Researcher: A methionine sits in the middle of a loop on our target, a hydrolase from Flavobacteriaceae, and an antibody Fv is positioned over it.

The target sequence: MEKNQVYHDTISNLRDEVLALSEFKLDHTEAALSYFEDRGYKVSELIPFIKDEIYELNVMKGEEHPLIPYASMTGGKMLINSIRLLNHKWIIANFSDGKYWGELLIGYEITEDEQLKFKLIDSFLYPTQ

The starting Fv: VH: EVQLVESGGGLVQPGGSLRLSCAASGFTLRTYIMHWVRQAPGKGLEWVAATLPIFKLTTYADSVKGRFTISADTSKNTAYLQMNSLRAEDTAVYYCARYASQKQPYFEYWGQGTLVTVSS VL: DIQMTQSPSSLSASVGDRVTITCRASQSIDYFLAWYQQKPGKAPKLLIYSADNLQSGVPSRFSGSRSGTDFTLTISSLQPEDFATYYCQQYYRLLTFGQGTKVEIK

Computed backbone of the complex, before any changes:
């Protein structure tokens, strides 16, 4: 009886936490899911594909990153290291050079000819020193 | 046309202080990473400090940490290097420099330099 | 810290000579290397960025290359205006210059 109640309470608390952490996620936003599904995309496959396309920008030749608007103050590359798709229009990402870090707000679309395009909307660096 | 003009160099005794200025024109300093690089007489180049004024970020070479302060006044489009507790080894020509762009981290633009001499 | 070891520290050459200057990094720095030319009493001038990309307005006789942690600046046919001191600079972690190579008239 008490052991079963502890498991039930634990599961209930974890479910509540998952719901709170799922706010502002594409795969938990019904209207945004419908936008892509109505266009014939399977969102469970689309999300990892979009994330991979963004991560591939990290390994491009040269010092510039196509989406990160600031060079490192201490040399090296600024790299995207965390990505969350918020809805069918916006992505939030973290970036860092290992010492300084910030966030990007990225607009994205899949065009009628099925090309994935990204556009930086805004960015900032956190104060650290 | 991008221009950087240093000023404020001079002769100072060990333990003294001096403030260098870097007046920028042809671009808005606020969103660019600005650097100070120094060169001791007859010696090579040494990076000293950097600032990104829009976010008030600063970083320093170990040799000057705690003694030097880099800053900017964006209303005057000017960067500064406050040098305290000066030592003989700080004697150098001090250049301000800017990256080629906000994203290209190599020094395309340099000022003419200003000489700092630390001597008793 | 990443150390940049330039060699030679100085060299003498004649107009028309092929000149090679090397810079070795103490660890991998990818392609994050620049070369600068400095004449007496003047600020450095950017020649090469990203190890092998020629800066706009720099004569084509200048070239850069990389082999692992070894970087090379080459002047294919030395001109009178090329007598100067040359510095490499890494920008992979912090910003470190080589100690310089002085190119003098033979």
């Amino acid at each position: 009886m008490e052991k079963n109640q502890v498991y039930h309470d634990t599961i209930s608390n974890l479910r509540d936490e998952v719901l709170a952490l799922s706010e502002f996620k594409l795969d938990h936003t019904e209207a945004a899911l419908s936008y892509f599904e109505d266009r014939g995309y399977k969102v469970s496959e689309l999300i990892p594909f979009i994330k991979d396309e963004i991560y591939e920008l990290n390994v491009m030749k040269g010092e510039e990153h196509p989406l990160i608007p600031y060079a490192s103050m201490t040399g090296g590359k600024m790299l995207i290291n965390s990505i969350r798709l918020l809805n069918h229009k916006w992505i939030i990402a973290n970036f860092s050079d290992g010492k300084y870090w910030g966030e990007l707000l990225i607009g994205y679309e899949i065009t009628e000819d099925e090309q994935l395009k990204f556009k930086l909307i805004d960015s900032f660096l956190y104060p650290t020193q | 046309e991008v221009q950087l003009v240093e000023s404020g160099g001079g002769l100072v005794q060990p333990g003294g202080s001096l403030r260098l200025s870097c007046a920028a024109s042809g671009f808005t300093l606020r969103t660019y990473i600005m650097h100070w690089v120094r060169q001791a007489p007859g010696k090579g180049l040494e990076w000293v400090a950097a600032t990104l004024p829009i976010f008030k970020l600063t970083t320093y070479a170990d040799s000057v940490k705690g003694r030097f302060t880099i800053s900017a006044d964006t209303s005057k489009n000017t960067a500064y290097l406050q040098m305290n507790s000066l030592r003989a080894e700080d004697t150098a020509v001090y250049y301000c420099a800017r990256y080629a762009s906000q994203k290209q981290p190599y020094f395309e633009y340099w000022g003419q330099g200003t000489l700092v001499t630390v001597s008793s | 810290d990443i150390q940049m070891t330039q060699s030679p520290s100085s060299l003498s050459a004649s107009v028309g000579d092929r000149v090679t200057i090397t810079c070795r990094a103490s660890q991998s720095i990818d392609y994050f290397l620049a070369w600068y030319q400095q004449k007496p009493g003047k600020a450095p001038k950017l020649l090469i960025y990203s190890a092998d990309n020629l800066q706009s307005g720099v004569p084509s006789r200048f070239s850069g290359s990389r082999s692992g942690t070894d970087f090379t600046l080459t002047i294919s046919s030395l001109q009178p205006e090329d007598f100067a001191t040359y510095y490499c600079q890494q920008y992979y972690r912090l910003l470190t210059f080589g100690q310089g190579t002085k190119v003098e008239i033979k």

Modeller: All structures and binding outcomes here are computed, not measured. H: and L: mark the antibody's heavy and light chains, and target residues, such as that methionine, M73, have no prefix. Numbering runs sequentially along each chain.

Researcher: H:K103 in CDR-H3 rests against E64 and P69 and hydrogen-bonds to the backbone of target H65. In what direction, if any, would H:K103T move binding?

Modeller: Upward, in the prediction, so this variant becomes the template, the design that further substitutions build on. Threonine keeps the packing, trades the backbone bond for one to E64 and reaches Y70, while L:F32 picks up G62. A short hydroxyl side chain may fit this loop with less loss of freedom than a flexible lysine.

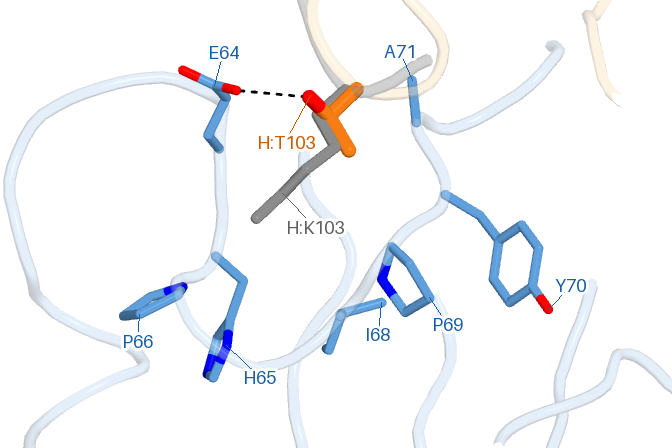
H:K103T near E64, H65, P69 and Y70, with the old side chain gray, the new one orange and target residues blue. Throughout, dashed lines are the polar contacts of just the one model drawn; only those that persist from model to model count as bonds in the text.

Researcher: In this template, H:T59 touches M73 and T74 and hydrogen-bonds to K99 and Y100. H:Y106 grazes E63, and L:F32 covers G62, E63, G76 and K77. What's the effect of H:T59V + H:Y106Q + L:F32S?

Modeller: Negative, as modelled, so the template stays. Valine keeps the packing but lacks the hydroxyl for those bonds, glutamine still grazes E63, and serine makes no lasting contact. H:T103 also loses Y70. The missing ring or hydroxyl could each be responsible.

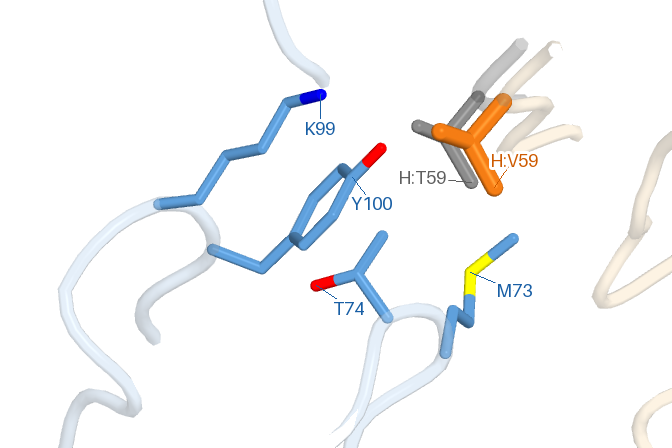
H:T59V beside M73, T74, K99 and Y100.

Researcher: H:L52 in CDR-H2 only brushes Y70, M73 and L125. What does H:L52F do to affinity?

Modeller: It raises predicted affinity and is carried forward. Phenylalanine sits snugly against those same residues, so its larger ring probably fills a hydrophobic hollow that leucine leaves partly empty.

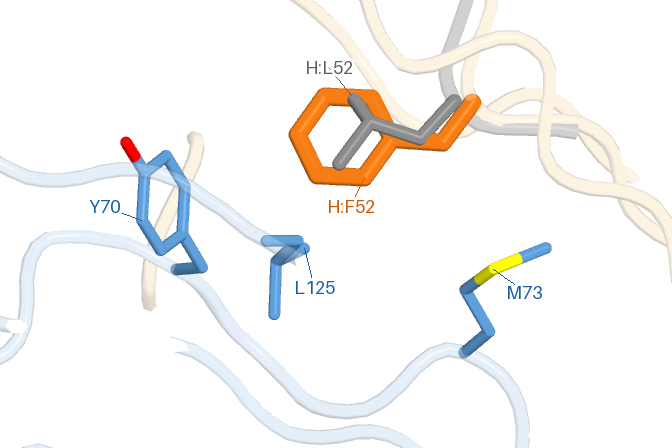
H:L52F among Y70, M73 and L125.

Researcher: Consider H:P105F, at a CDR-H3 proline lying against E63 and A71. Does it raise, lower or preserve binding?

Modeller: It lowers predicted binding sharply, and proline stays. The variant has no reliable placement on the target, so there are no new contacts to read. The ring may be too bulky, or the loop may need proline's rigidity.

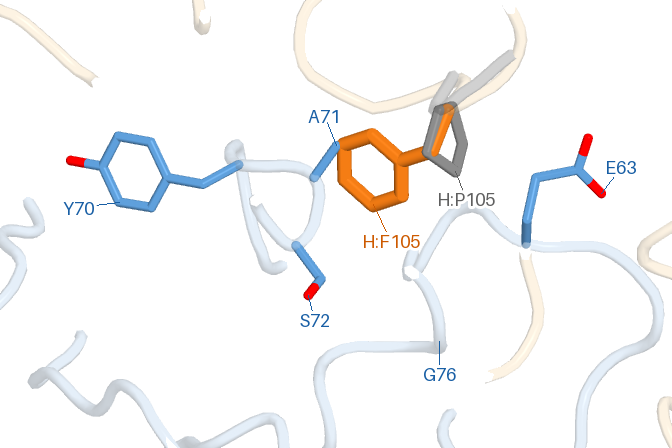
H:P105F laid onto the earlier design's pose, near E63, A71 and S72.

Researcher: H:K56 has no lasting target contact, H:Y106 grazes E63, and L:R93 brushes T74 and G76. Should I worry about H:K56G + H:Y106H + L:R93N?

Modeller: No, it is expected to enhance binding, and all three join the template. Histidine hydrogen-bonds to E63, while glycine and asparagine contact the target no more than their predecessors. H:T103 loses Y70 and L:F32 loses G62. The new bond to the carboxylate is a plausible cause, but no substitution here is tested alone.

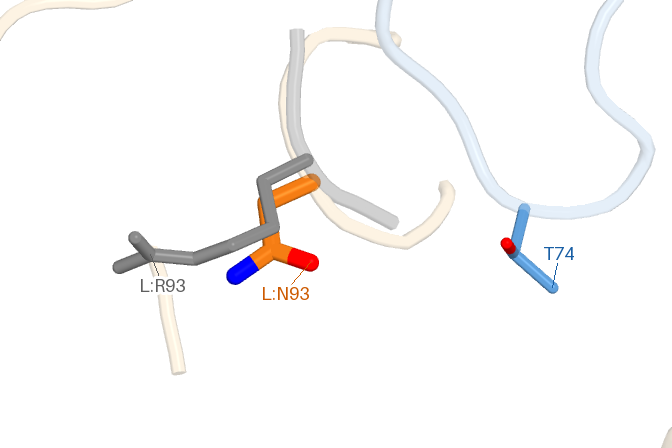
L:R93N next to T74.

Researcher: H:Q104 in CDR-H3 leans on E64. What's the verdict on H:Q104T?

Modeller: Unfavourable, with weaker predicted binding, so glutamine remains. Threonine also leans on E64, and the contacts don't explain the drop.

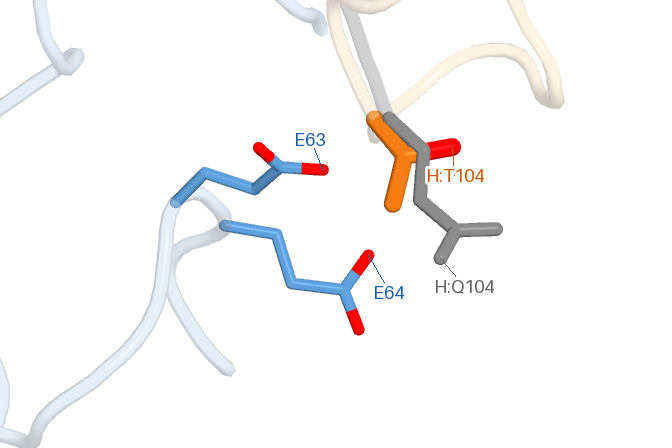
H:Q104T beside E63 and E64.

Researcher: L:S50 in CDR-L2 hydrogen-bonds to E63. Which way, if any, would L:S50T move binding?

Modeller: Predicted binding stays about where it is, and the template keeps serine. Threonine touches E63 without the hydrogen bond, and H:Q104 now touches E63 too. The added packing may offset the lost bond.

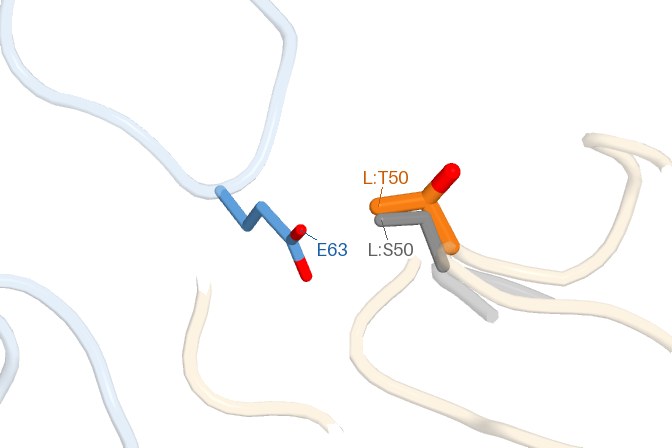
L:S50T next to E63.

Researcher: H:Y99 lies against A71 and hydrogen-bonds to the S72 backbone. L:L94 shares a backbone-to-backbone bond with T74, and L:L95 skims M73 and G75. Briefly, what's the effect of H:Y99L + L:L94G + L:L95T?

Modeller: Strongly negative in the prediction, so none is kept. No trustworthy complex emerges. Leucine cannot make tyrosine's bond to S72, and the light-chain changes might loosen CDR-L3, but this variant can't separate those causes.

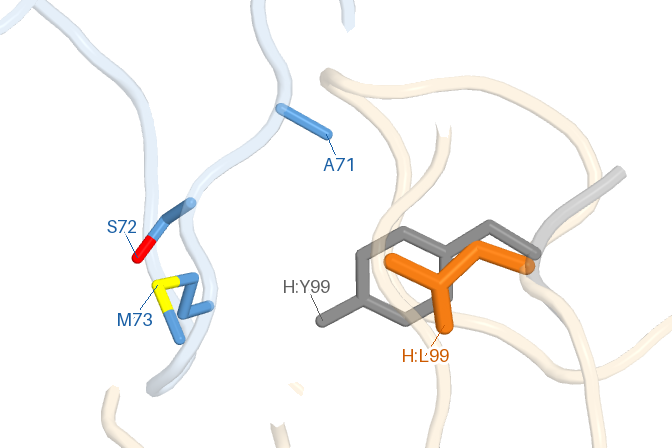
H:Y99L laid onto the earlier design's pose, by A71, S72 and M73.

Researcher: H:L57 in CDR-H2 nestles among M73, Y100, L125 and P127. What does H:L57V do to affinity?

Modeller: It greatly reduces computed affinity, and leucine stays. The antibody no longer finds a dependable position. Valine is hydrophobic too, but it is shorter and branches next to the backbone, so it probably cannot fill the same pocket.

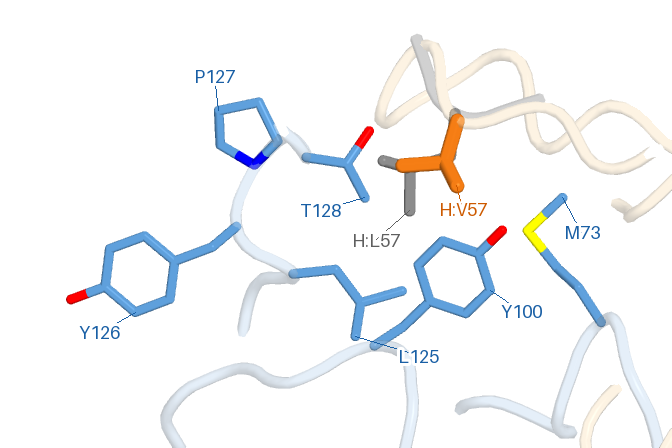
H:L57V laid onto the earlier design's pose, among M73, Y100, L125 and P127.

Researcher: Consider H:F55L, where the CDR-H2 ring meets Y70, F124 and L125. Is binding raised, lowered or preserved?

Modeller: Lowered a great deal, as modelled, and the template is unchanged. Leucine holds only L125, which H:L57 now loses. New contacts elsewhere don't compensate: H:I33 with A71, H:Q104 with E63, and a salt bridge from L:D52 to K61. The ring seems necessary to span the aromatic pair Y70 and F124.

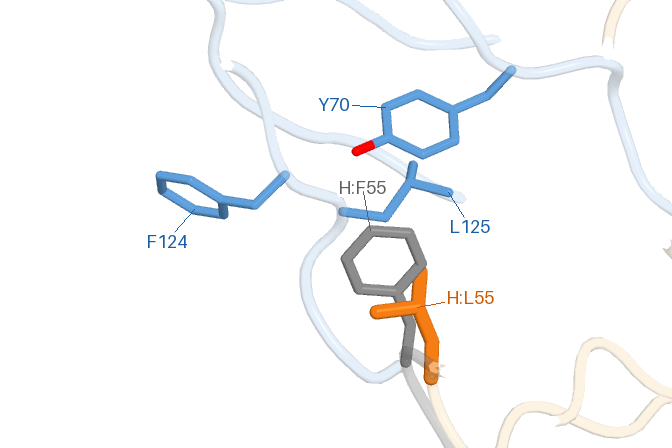
H:F55L beside Y70, F124 and L125.

Researcher: Back to H:L57, among M73, Y100, L125 and P127. Should I worry about H:L57I?

Modeller: Yes, binding is predicted to worsen severely, so leucine stays again. Isoleucine ends up against Y41 and E114, which means the modelled antibody has shifted to another surface. Isoleucine matches leucine in size but branches early like valine, suggesting that the original pocket selects for shape.

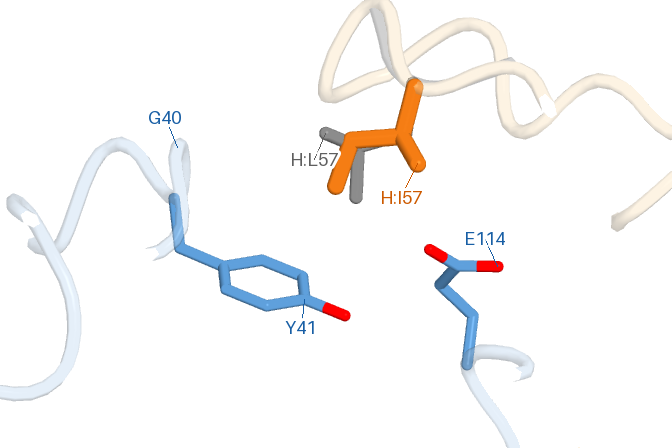
H:L57I near G40, Y41 and E114, with the old binder laid onto the new pose.

Researcher: L:L94 in CDR-L3 bonds backbone to backbone with T74. What's the verdict on L:L94G alone?

Modeller: Neutral. Predicted binding is about unchanged, and the template keeps leucine. Glycine makes the same bond, which needs no side chain, and H:Q104 gains contact with E63. The earlier loss with this substitution therefore probably comes from H:Y99L, L:L95T or the combination.

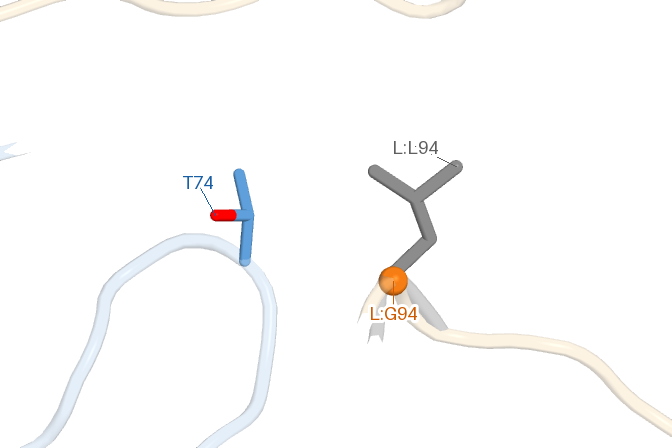
L:L94G next to T74.

Researcher: H:S101 grazes E64. L:Y91 lies against E63 and hydrogen-bonds to it, and both L:Y91 and L:Y92 bond backbone to backbone with G76. In what direction, if any, would H:S101D + L:Y91H + L:Y92T move binding?

Modeller: Steeply downward in the prediction, so none carries forward. Both light-chain positions keep their interactions, and histidine adds packing and a hydrogen bond at the G75 backbone. L:S50 gains packing and a backbone bond with E63, while L:F32 loses G76. The aspartate, however, puts a negative charge close to E64. Repulsion is a likely cause, though replacing the tyrosines may also matter.

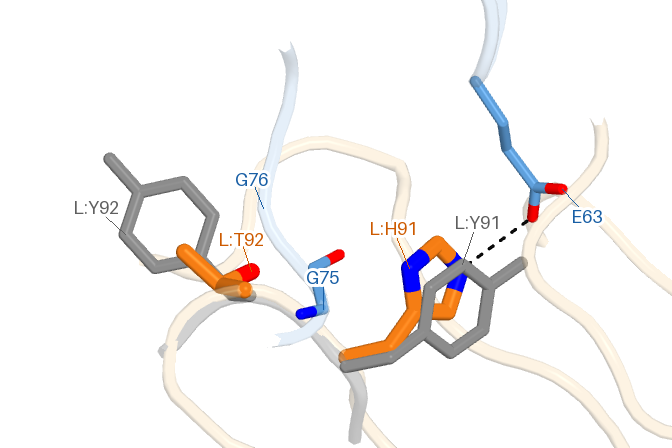
L:Y91H + L:Y92T beside E63, G75 and G76.

Researcher: H:T58 in CDR-H2 hydrogen-bonds through its backbone to Y100. What's the effect of H:T58F?

Modeller: Neutral, as computed, and threonine stays. Phenylalanine keeps that bond and adds no packing, so the side chain probably contributes little here.

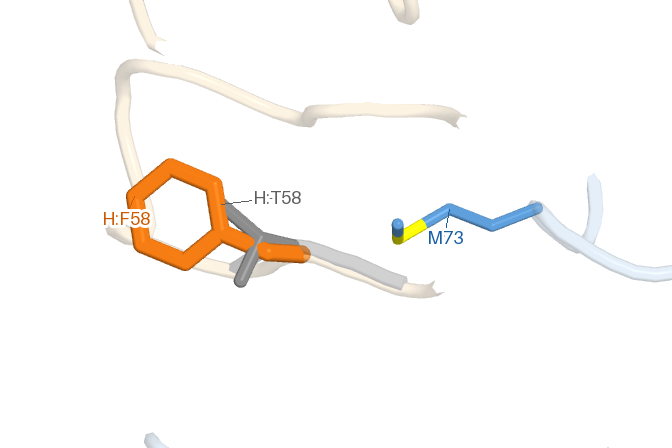
H:T58F shown with M73.

Researcher: H:P105 touches E63 and A71, L:Y91 engages E63 and G76, and L:L94 bonds to T74. What does H:P105R + L:Y91K + L:L94I do to affinity?

Modeller: It cuts predicted affinity drastically, and the template stands. No convincing bound arrangement appears. Positive charges might seem suited to E63, but long, flexible side chains may not replace the fit of proline and tyrosine. Both variants lacking this proline fare badly, although its share here is not isolated.

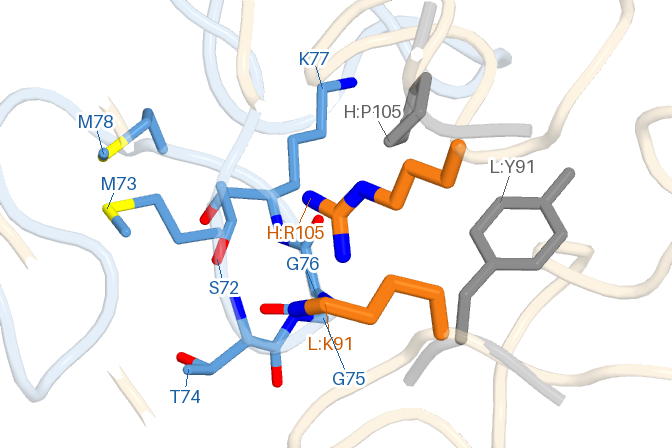
H:P105R + L:Y91K laid onto the earlier design's pose, along the target stretch from S72 to M78.

Researcher: Which design comes out best overall?

Modeller: The one carrying H:L52F + H:K56G + H:K103T + H:Y106H + L:R93N. It is predicted to bind far better than the start, with a confidently modelled interface.

Its sequence: VH: EVQLVESGGGLVQPGGSLRLSCAASGFTLRTYIMHWVRQAPGKGLEWVAATFPIFGLTTYADSVKGRFTISADTSKNTAYLQMNSLRAEDTAVYYCARYASQTQPHFEYWGQGTLVTVSS VL: DIQMTQSPSSLSASVGDRVTITCRASQSIDYFLAWYQQKPGKAPKLLIYSADNLQSGVPSRFSGSRSGTDFTLTISSLQPEDFATYYCQQYYNLLTFGQGTKVEIK

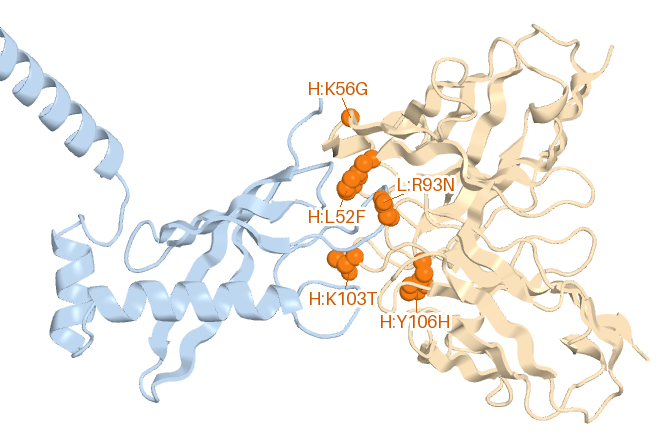
The whole final complex, with the target pale blue, the binder pale orange and side chains that differ from the start as orange spheres.

Researcher: So what does this target want from a binder?

Modeller: The predictions favour closely fitted hydrophobic side chains over Y70, M73, Y100, F124, L125 and P127: phenylalanine at H:52 and H:55, and leucine at H:57. At the acidic pair E63 and E64, they favour uncharged hydrogen-bond partners, namely H:T103, L:Y91 and possibly H:H106, with H:Q104 and H:P105 packed alongside. H:Y99, H:T59 and L:F32 look worth keeping, though, as with L:Y91, the evidence comes only from combined substitutions.

H:58 and L:94 bond through their backbones and tolerate the single substitutions tried. The predictions argue against early-branching side chains at H:57, a smaller residue at H:55, bulk in place of H:P105 and, more tentatively, negative charge beside E64.